Nanobody variants against a transcriptional regulator

The target was a transcriptional regulator: MFKTDAIKYFGNLTKLAEAAGVKLPSASAWGDLIPERRAARLDRVTNGALRYDPVLYQRHNDTRG

The starting nanobody, numbered sequentially along its chain: EVQLVESGGGLVQPGGSLRLSCAASGFDFEYFSLSWVRQAPGKGLEWIGRIYYGDYTEYNPSLKSLVTISRDNSKNTLYLQMNSLRAEDTATYYCARDDYDGDEYPEGLAGLKYWGQGTTVTVSS

The predicted pose of the binder on its target:
């Protein structure tokens, strides 16, 4: 789950952090991918509108351009 | 691609002030946290501070009275204001972006993945 896609869905980082169950500064420090356990939570709370894709969290799959 | 470019370094006299800039590109600047880090000649990396979404800042306690971190999201630019400079502040200064993968706050240098090339500050009479 890319951070940019989740921000687009929720409209801002504050709402994303609330839905993910983390403090706002933690979500701010996330890189390009949302942490895997938080991505799984966001899939559940959005009923799959934001999809958890376990393939993104496999190191050999990060070579996609 | 993520790019960070520092500028504003140079020679300053002891007691002087300097503002460093970091031009950012390749990511949605306002939604990411960034840090300033320095390395004095022959020394290790010293974390200076971090700015988060919403302009919340966190500082190394040893440097808090000497520095201020700010940013301008409309210009994709991070700033480091330094005051009352001393010879020990002579260093290469880097900006860096987090790629943190945890649920807690990043600590110091932890989580920093993307780095600029650095800008050199020399404090000498």

All structures and effects here come from computational predictions of the interface, not from measurements.

The first design made the nanobody swaps Y31H, Y53F and D99W. Y31 had rested against target I7 and L13, Y53 against target L13 and L24, and D99 against target G31 while hydrogen bonding to the target's D32 backbone. The predicted effect was strongly negative, leaving the starting sequence as the incumbent, the best so far and the base for further swaps. The variant could not be placed reliably on the target, so the cause remained open.

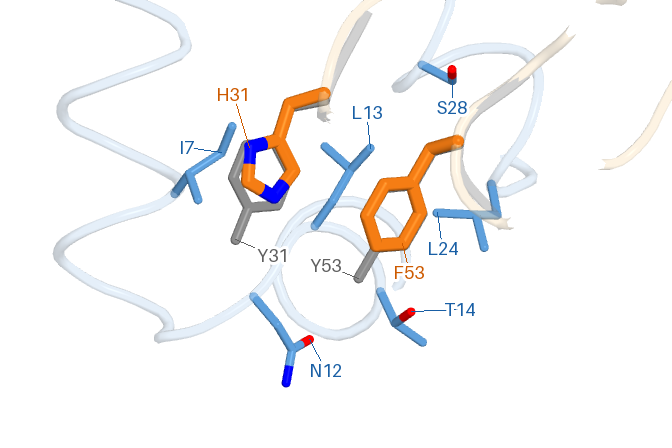
Y53F and Y31H near target I7, L13 and L24, with old side chains gray, new ones orange and target residues blue. The close-ups each come from a single predicted structure, whose polar contacts are dashed; a bond that most other predictions lack is treated as absent in the text.

The second design paired F32Y in CDR1 with P106Y in CDR3. F32 had lain against target K3 and G31, and P106 against target A29. The predicted effect was negative. Y32 added a hydrogen bond to target D32, but Y106 only grazed target A29. Losing proline's compact, rigid ring may have cost more than the new bond offered.

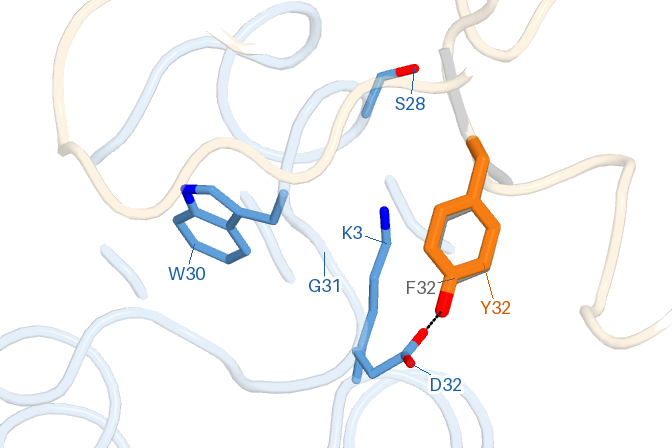
F32Y beside target K3, G31 and D32.

Next came Y56F, Y100N and D103E. Y56 had brushed target P25, Y100 had backbone bonds to target A29 and G31 and leaned on A29 and W30, and D103 had salt bridges to target R37 and R38. The predicted effect was neutral, so the incumbent stayed. F56 made no lasting contact, N100 held only target A29, and E103 preserved the salt bridges. The contacts that disappeared were perhaps dispensable.

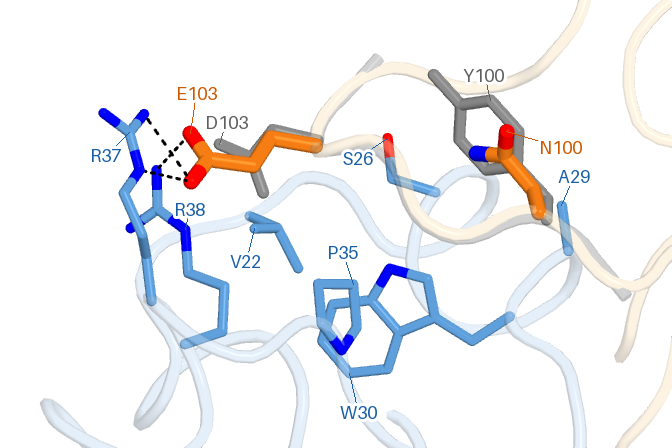
D103E and Y100N with target A29, W30, R37 and R38.

Y105E and A110E added acids to CDR3. Y105 had covered target K23 and P25, whereas A110 had no regular partner. This pair had a positive predicted effect and became the incumbent. E105 stayed against target P25 and gained a backbone hydrogen bond with target S26, while E110 remained out of contact. Binder D101 also reached target P35. E105 seemed the likelier contributor, possibly because an acid suited a surface bearing lysine and arginine, but the swaps were not separated.

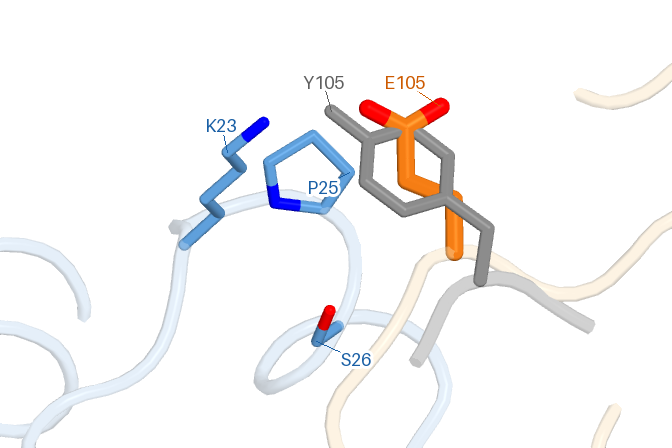
Y105E next to target K23, P25 and S26.

The fifth design combined F32W and Y114F. In the new incumbent, F32 touched target K3, G31 and D32, and Y114 just reached that same aspartate. Here the predicted effect was negative. W32 extended to target T4 and hydrogen bonded to the target's W30 backbone, while F114 lost touch. The larger ring may have fitted awkwardly despite its added contacts, or the missing hydroxyl at binder position 114 may have mattered.

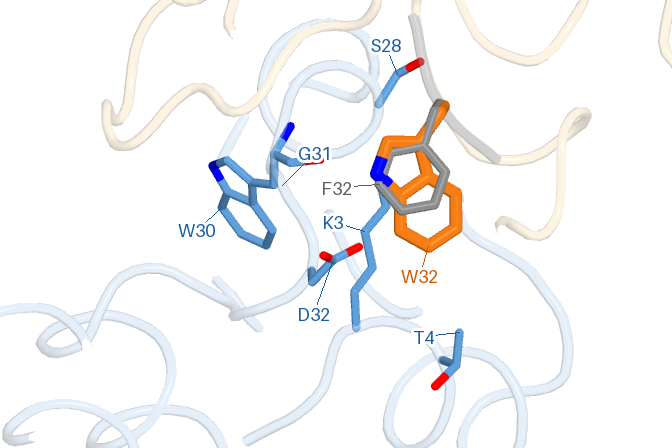
F32W among target K3, T4, W30 and G31.

R97Q and Y100W followed. R97 had formed a salt bridge with target D32, and Y100 had met target A29 through packing and a backbone bond. Their predicted effect was negative. W100 kept those contacts and added target W30, but Q97 had no stable partner. Neutral glutamine cannot replace a charge pair, which offered the simplest explanation.

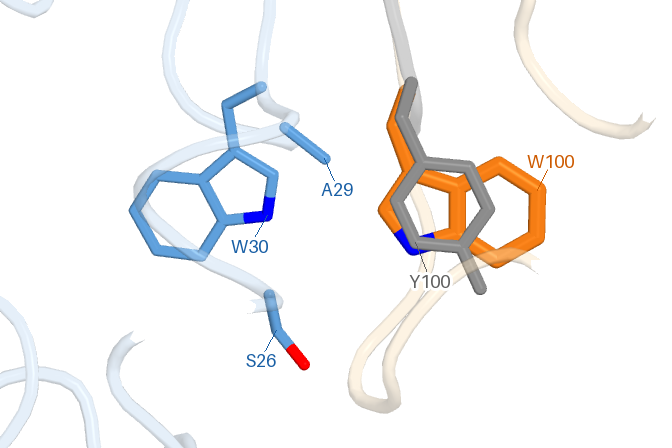
Y100W beside target A29 and W30.

The seventh design carried Y100V, D101W and P106Y. Y100 and P106 had both rested on target A29, and D101 on target P35. A large negative effect was predicted. V100 retained its hold and W101 lay against target Y57, but Y106 lost contact, and binder E104 and E105 lost their backbone bonds with target S26. The bulky new rings may have distorted this stretch of CDR3.

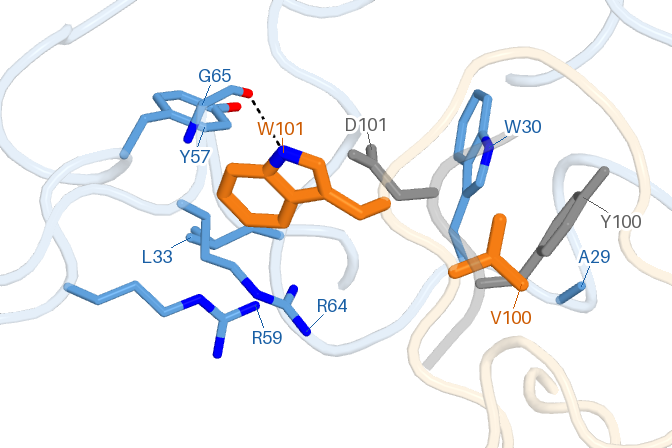
Y100V and D101W with target A29, W30 and Y57.

S33T added a methyl group and E104D shortened an acid. S33 had paired backbone to backbone with target S28, and E104 had a backbone bond with target S26. The predicted effect was essentially nil, and neither swap was kept. T33 added hydrogen bonds to target S28 and A29, but D104 only skimmed target S26, and binder E105 lost its bond there. Gains in one loop may have offset losses in the other.

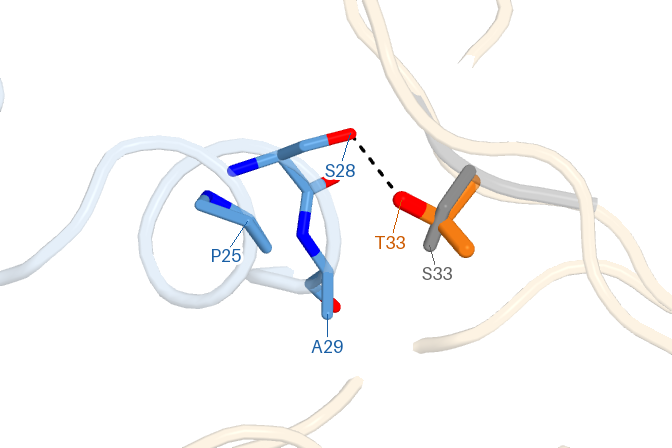
S33T near target P25, S28 and A29.

The ninth design used R97E and E104H, replacing the arginine paired with target D32 and the glutamate bonded to target S26. The prediction was strongly negative, with no dependable arrangement of the complex. New contacts could not be read, although placing an acid opposite the target's aspartate would be expected to turn attraction into repulsion.

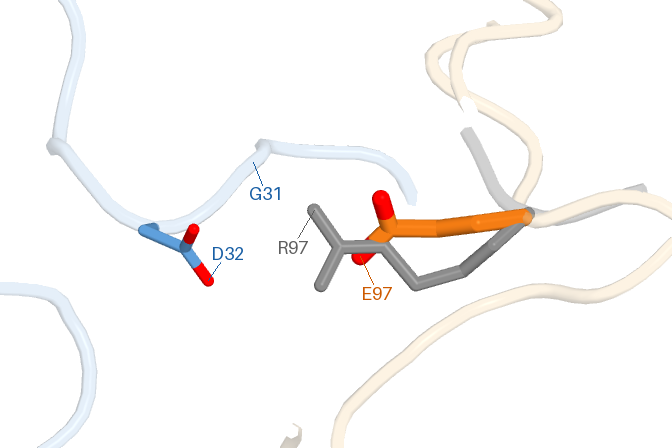
R97E laid onto the earlier design's pose, beside target G31 and D32.

D98I and E107D came next, both in CDR3. D98 had sat against target A29, and E107 had no consistent contact. The predicted effect was positive, and both swaps entered the incumbent. I98 still met target A29, D107 remained unengaged, and binder S33 gained hydrogen bonds to target S28. A hydrophobic side chain plausibly suited the alanine better, since burying a charge means stripping away its water, though an indirect contribution from E107D could not be excluded.

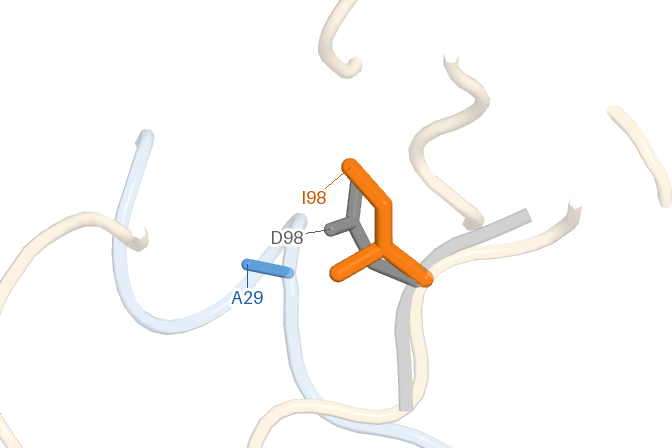
D98I beside target A29.

The eleventh design replaced acids through D99Q and D103I. D99 had touched target G31, close to the like charge of target D32, and D103 had bonded with target S26, R37 and R38. The predicted effect was large and negative, and the binder's position became uncertain. Any relief of charge repulsion was apparently outweighed, perhaps by lost salt bridges or an altered loop shape.

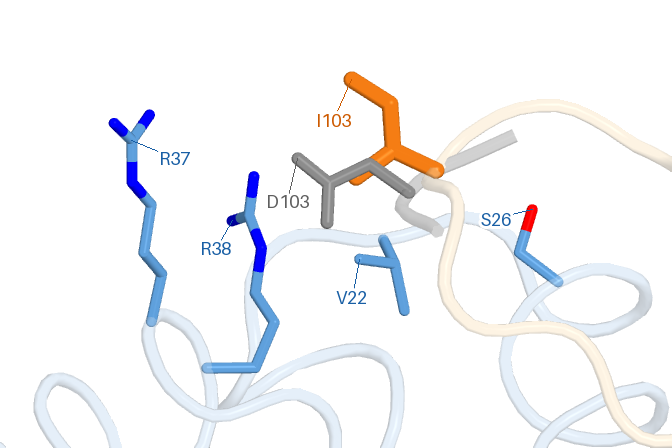
D103I near target S26, R37 and R38.

F32V and R97Y changed the ring lying on target K3 and G31 and the arginine bridging to target D32. Together they had a strongly negative predicted effect. V32 made only glancing contact with target K3 and S28, as did Y97 with target G31 and D32. Valine was probably too short to fill the ring's space, and tyrosine offered no positive charge.

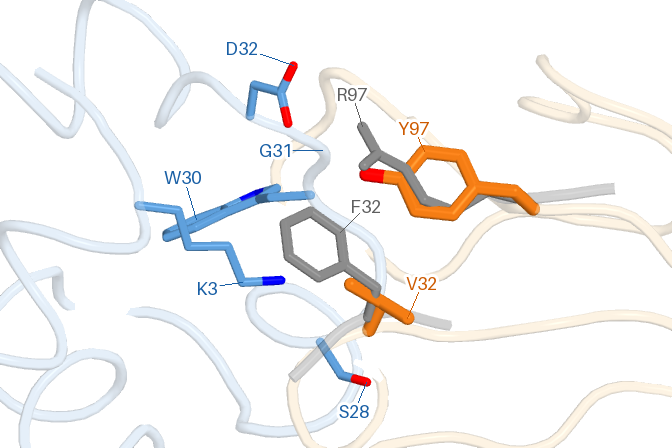
F32V and R97Y with target K3, S28, G31 and D32.

The thirteenth design joined R97L to E105N. R97 had supplied the salt bridge to target D32, while E105 had contacted target P25 and S26. Again the predicted effect was sharply negative. L97 found no lasting partner, and N105 scarcely reached target P25 and S26. This fitted a need for the arginine's charge, although the shorter, neutral asparagine may have added to the loss.

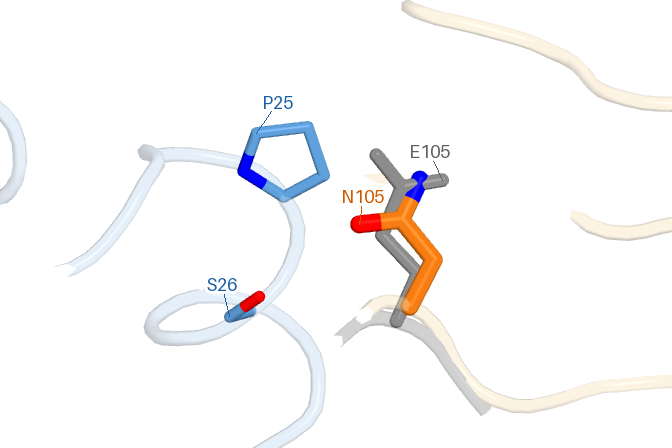
E105N next to target P25 and S26.

Y53L and Y114S each removed an aromatic ring. Y53, in CDR2, had spanned target L13 and L24, and Y114 had lightly touched target D32. The effect was predicted to be strongly negative. L53 kept target L13 and a backbone bond with target S28 but lost L24, and S114 made no regular contact. A broad ring probably covered the target's leucine patch better than a branched chain did.

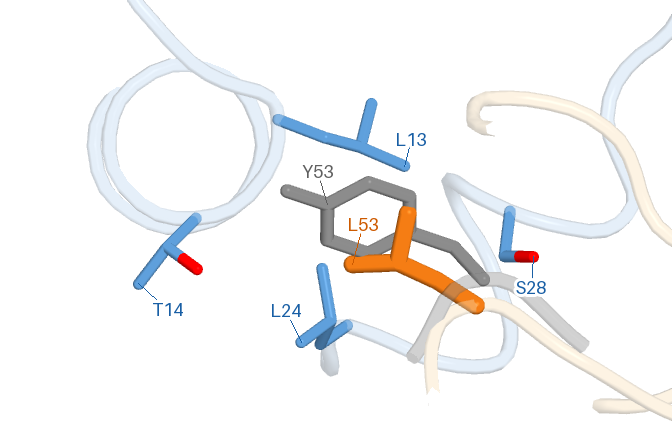
Y53L among target L13, L24 and S28.

The fifteenth design combined the reversions I98D and E105Y with P106Y. I98 and P106 had rested on target A29, and E105 had engaged target P25 and S26. A strongly negative predicted effect followed. The new residues still touched target A29 and P25, but binder Y105 and D103 lacked the backbone bonds with target S26, and binder S33 lost part of its bonding to target S28. Packing against the same partners was apparently not enough to preserve the surrounding hydrogen bonds.

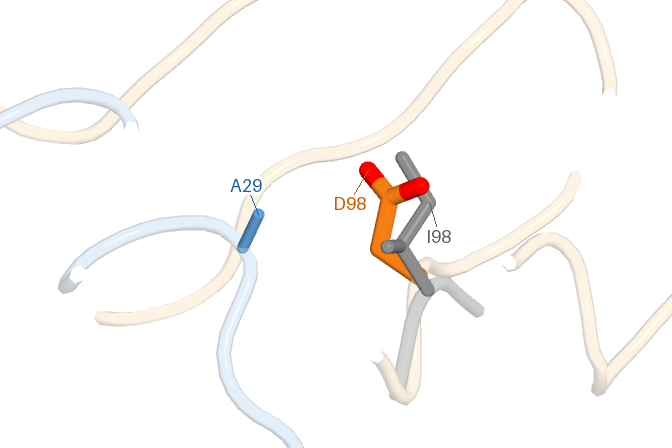
I98D beside target A29.

S33V, D99K and D103Y were then tried together. S33 had hydrogen bonded to target S28, D99 had lain on target G31 near D32, and D103 had paired with target R37 and R38. The predicted effect was heavily negative, and no trustworthy placement emerged. Lysine near the target's aspartate might have looked attractive, yet every design replacing binder D99 had left the placement uncertain. That hinted at a structural role, though other swaps were always present.

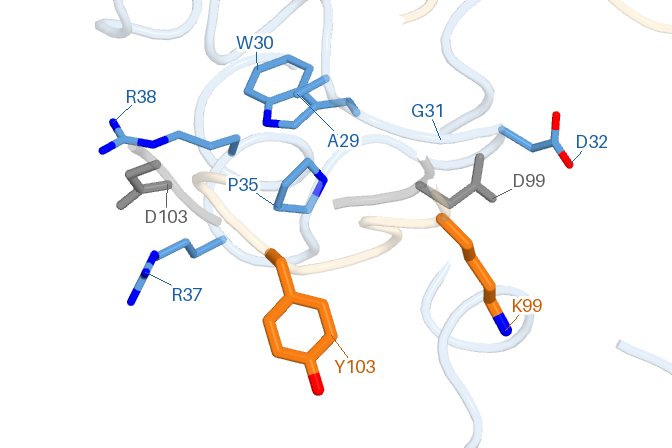
D103Y and D99K laid onto the earlier design's pose, near target G31, D32, R37 and R38.

The seventeenth design introduced D101H and D103V. D101 had leaned on target P35, and D103 had bonded with target S26, R37 and R38. The predicted effect came out negative. H101 only brushed target P35 and G65, while V103 kept the backbone bond with target S26 and lay against target V22 and R38. Weaker contact with the target's proline, or less negative charge near its arginines, could have been responsible.

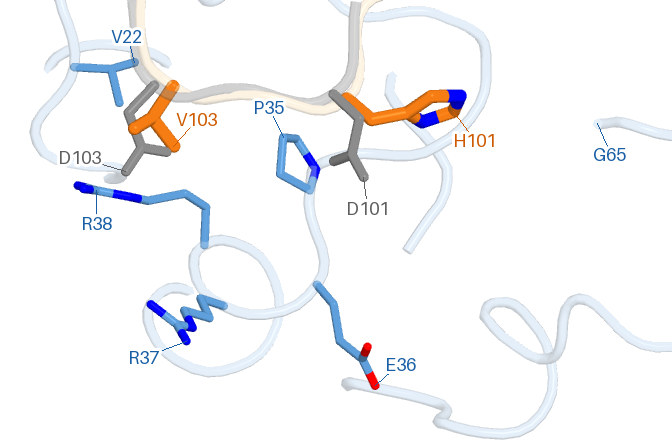
D103V and D101H with target V22, P35, R37 and R38.

Y31Q, I98V and D103P made up the next design. Y31 had touched target I7 and L13 and shared a backbone bond with target K3, I98 had met target A29, and D103 had held target S26, R37 and R38. The predicted effect was positive, making this the incumbent. Q31 kept target K3 and I7, V98 kept target A29, and P103 gave up the salt bridges, merely grazing target R37. Binder E104 regained its backbone bond with target S26, and binder E105 switched to a side-chain bond with that serine, while binder G102 lost its bond to target W30. Proline may have stiffened the loop in a favorable shape, but no single swap could be credited.

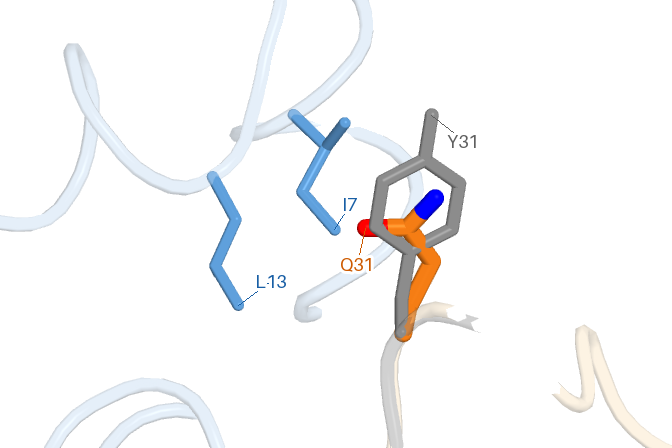
Y31Q beside target I7 and L13.

The nineteenth design tested F32Y and E105Y. F32 had rested on target K3 and G31, and E105 had touched target P25 while bonding to target S26. Its predicted effect was negative. Y32 again added a hydrogen bond to target D32, whereas Y105 kept target P25 but lost the bond to S26. The trade suggested once more that glutamate suited binder position 105, although the added hydroxyl at position 32 may have carried its own cost.

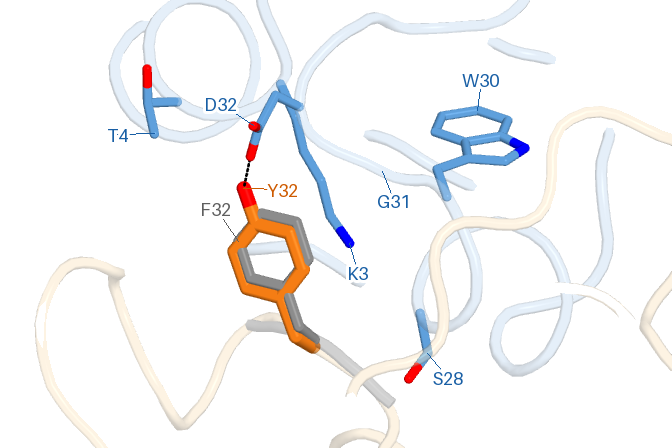
F32Y with target K3, G31 and D32.

The best design overall was therefore the eighteenth. It differed from the start by Y31Q, D98V, D103P, Y105E, E107D and A110E, whose combined predicted effect was strongly positive, and its interface was modelled with confidence.

Its sequence was: EVQLVESGGGLVQPGGSLRLSCAASGFDFEQFSLSWVRQAPGKGLEWIGRIYYGDYTEYNPSLKSLVTISRDNSKNTLYLQMNSLRAEDTATYYCARVDYDGPEEPDGLEGLKYWGQGTTVTVSS

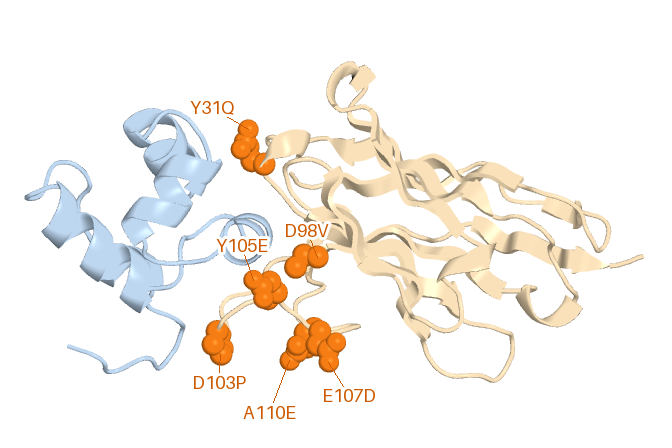
The whole final complex, with the target pale blue, the binder pale orange and side chains that differ from the start as orange spheres.

The predictions favored a binder that followed the target closely from P25 to D32. In CDR3, that meant arginine at 97 opposite target D32, a branched hydrophobic residue at 98 and proline at 106 against target A29, aspartate at 99 beside target G31, and glutamate at 105 against target P25 and S26. Binder position 100 kept its backbone bond to target A29 with varied side chains, and position 103 could do without its salt bridges, at least as proline in the best design. In the other loops, the predictions favored phenylalanine at 32 against target K3 and G31, serine or threonine at 33 bonding to target S28, and tyrosine at 53 across target L13 and L24. Binder Y52 also lay against target P25 and S28 but was never varied.

The predictions argued against replacing binder R97 or D99, resizing F32, shrinking Y53, or putting tyrosine at 105 or 106. Because swaps always came in groups, these preferences remained inferences. Taken together, they favored compact hydrophobic packing on target A29, an intact salt bridge to target D32, and hydrogen bonds to target S26 and S28 over larger rings that merely reached more of the surface.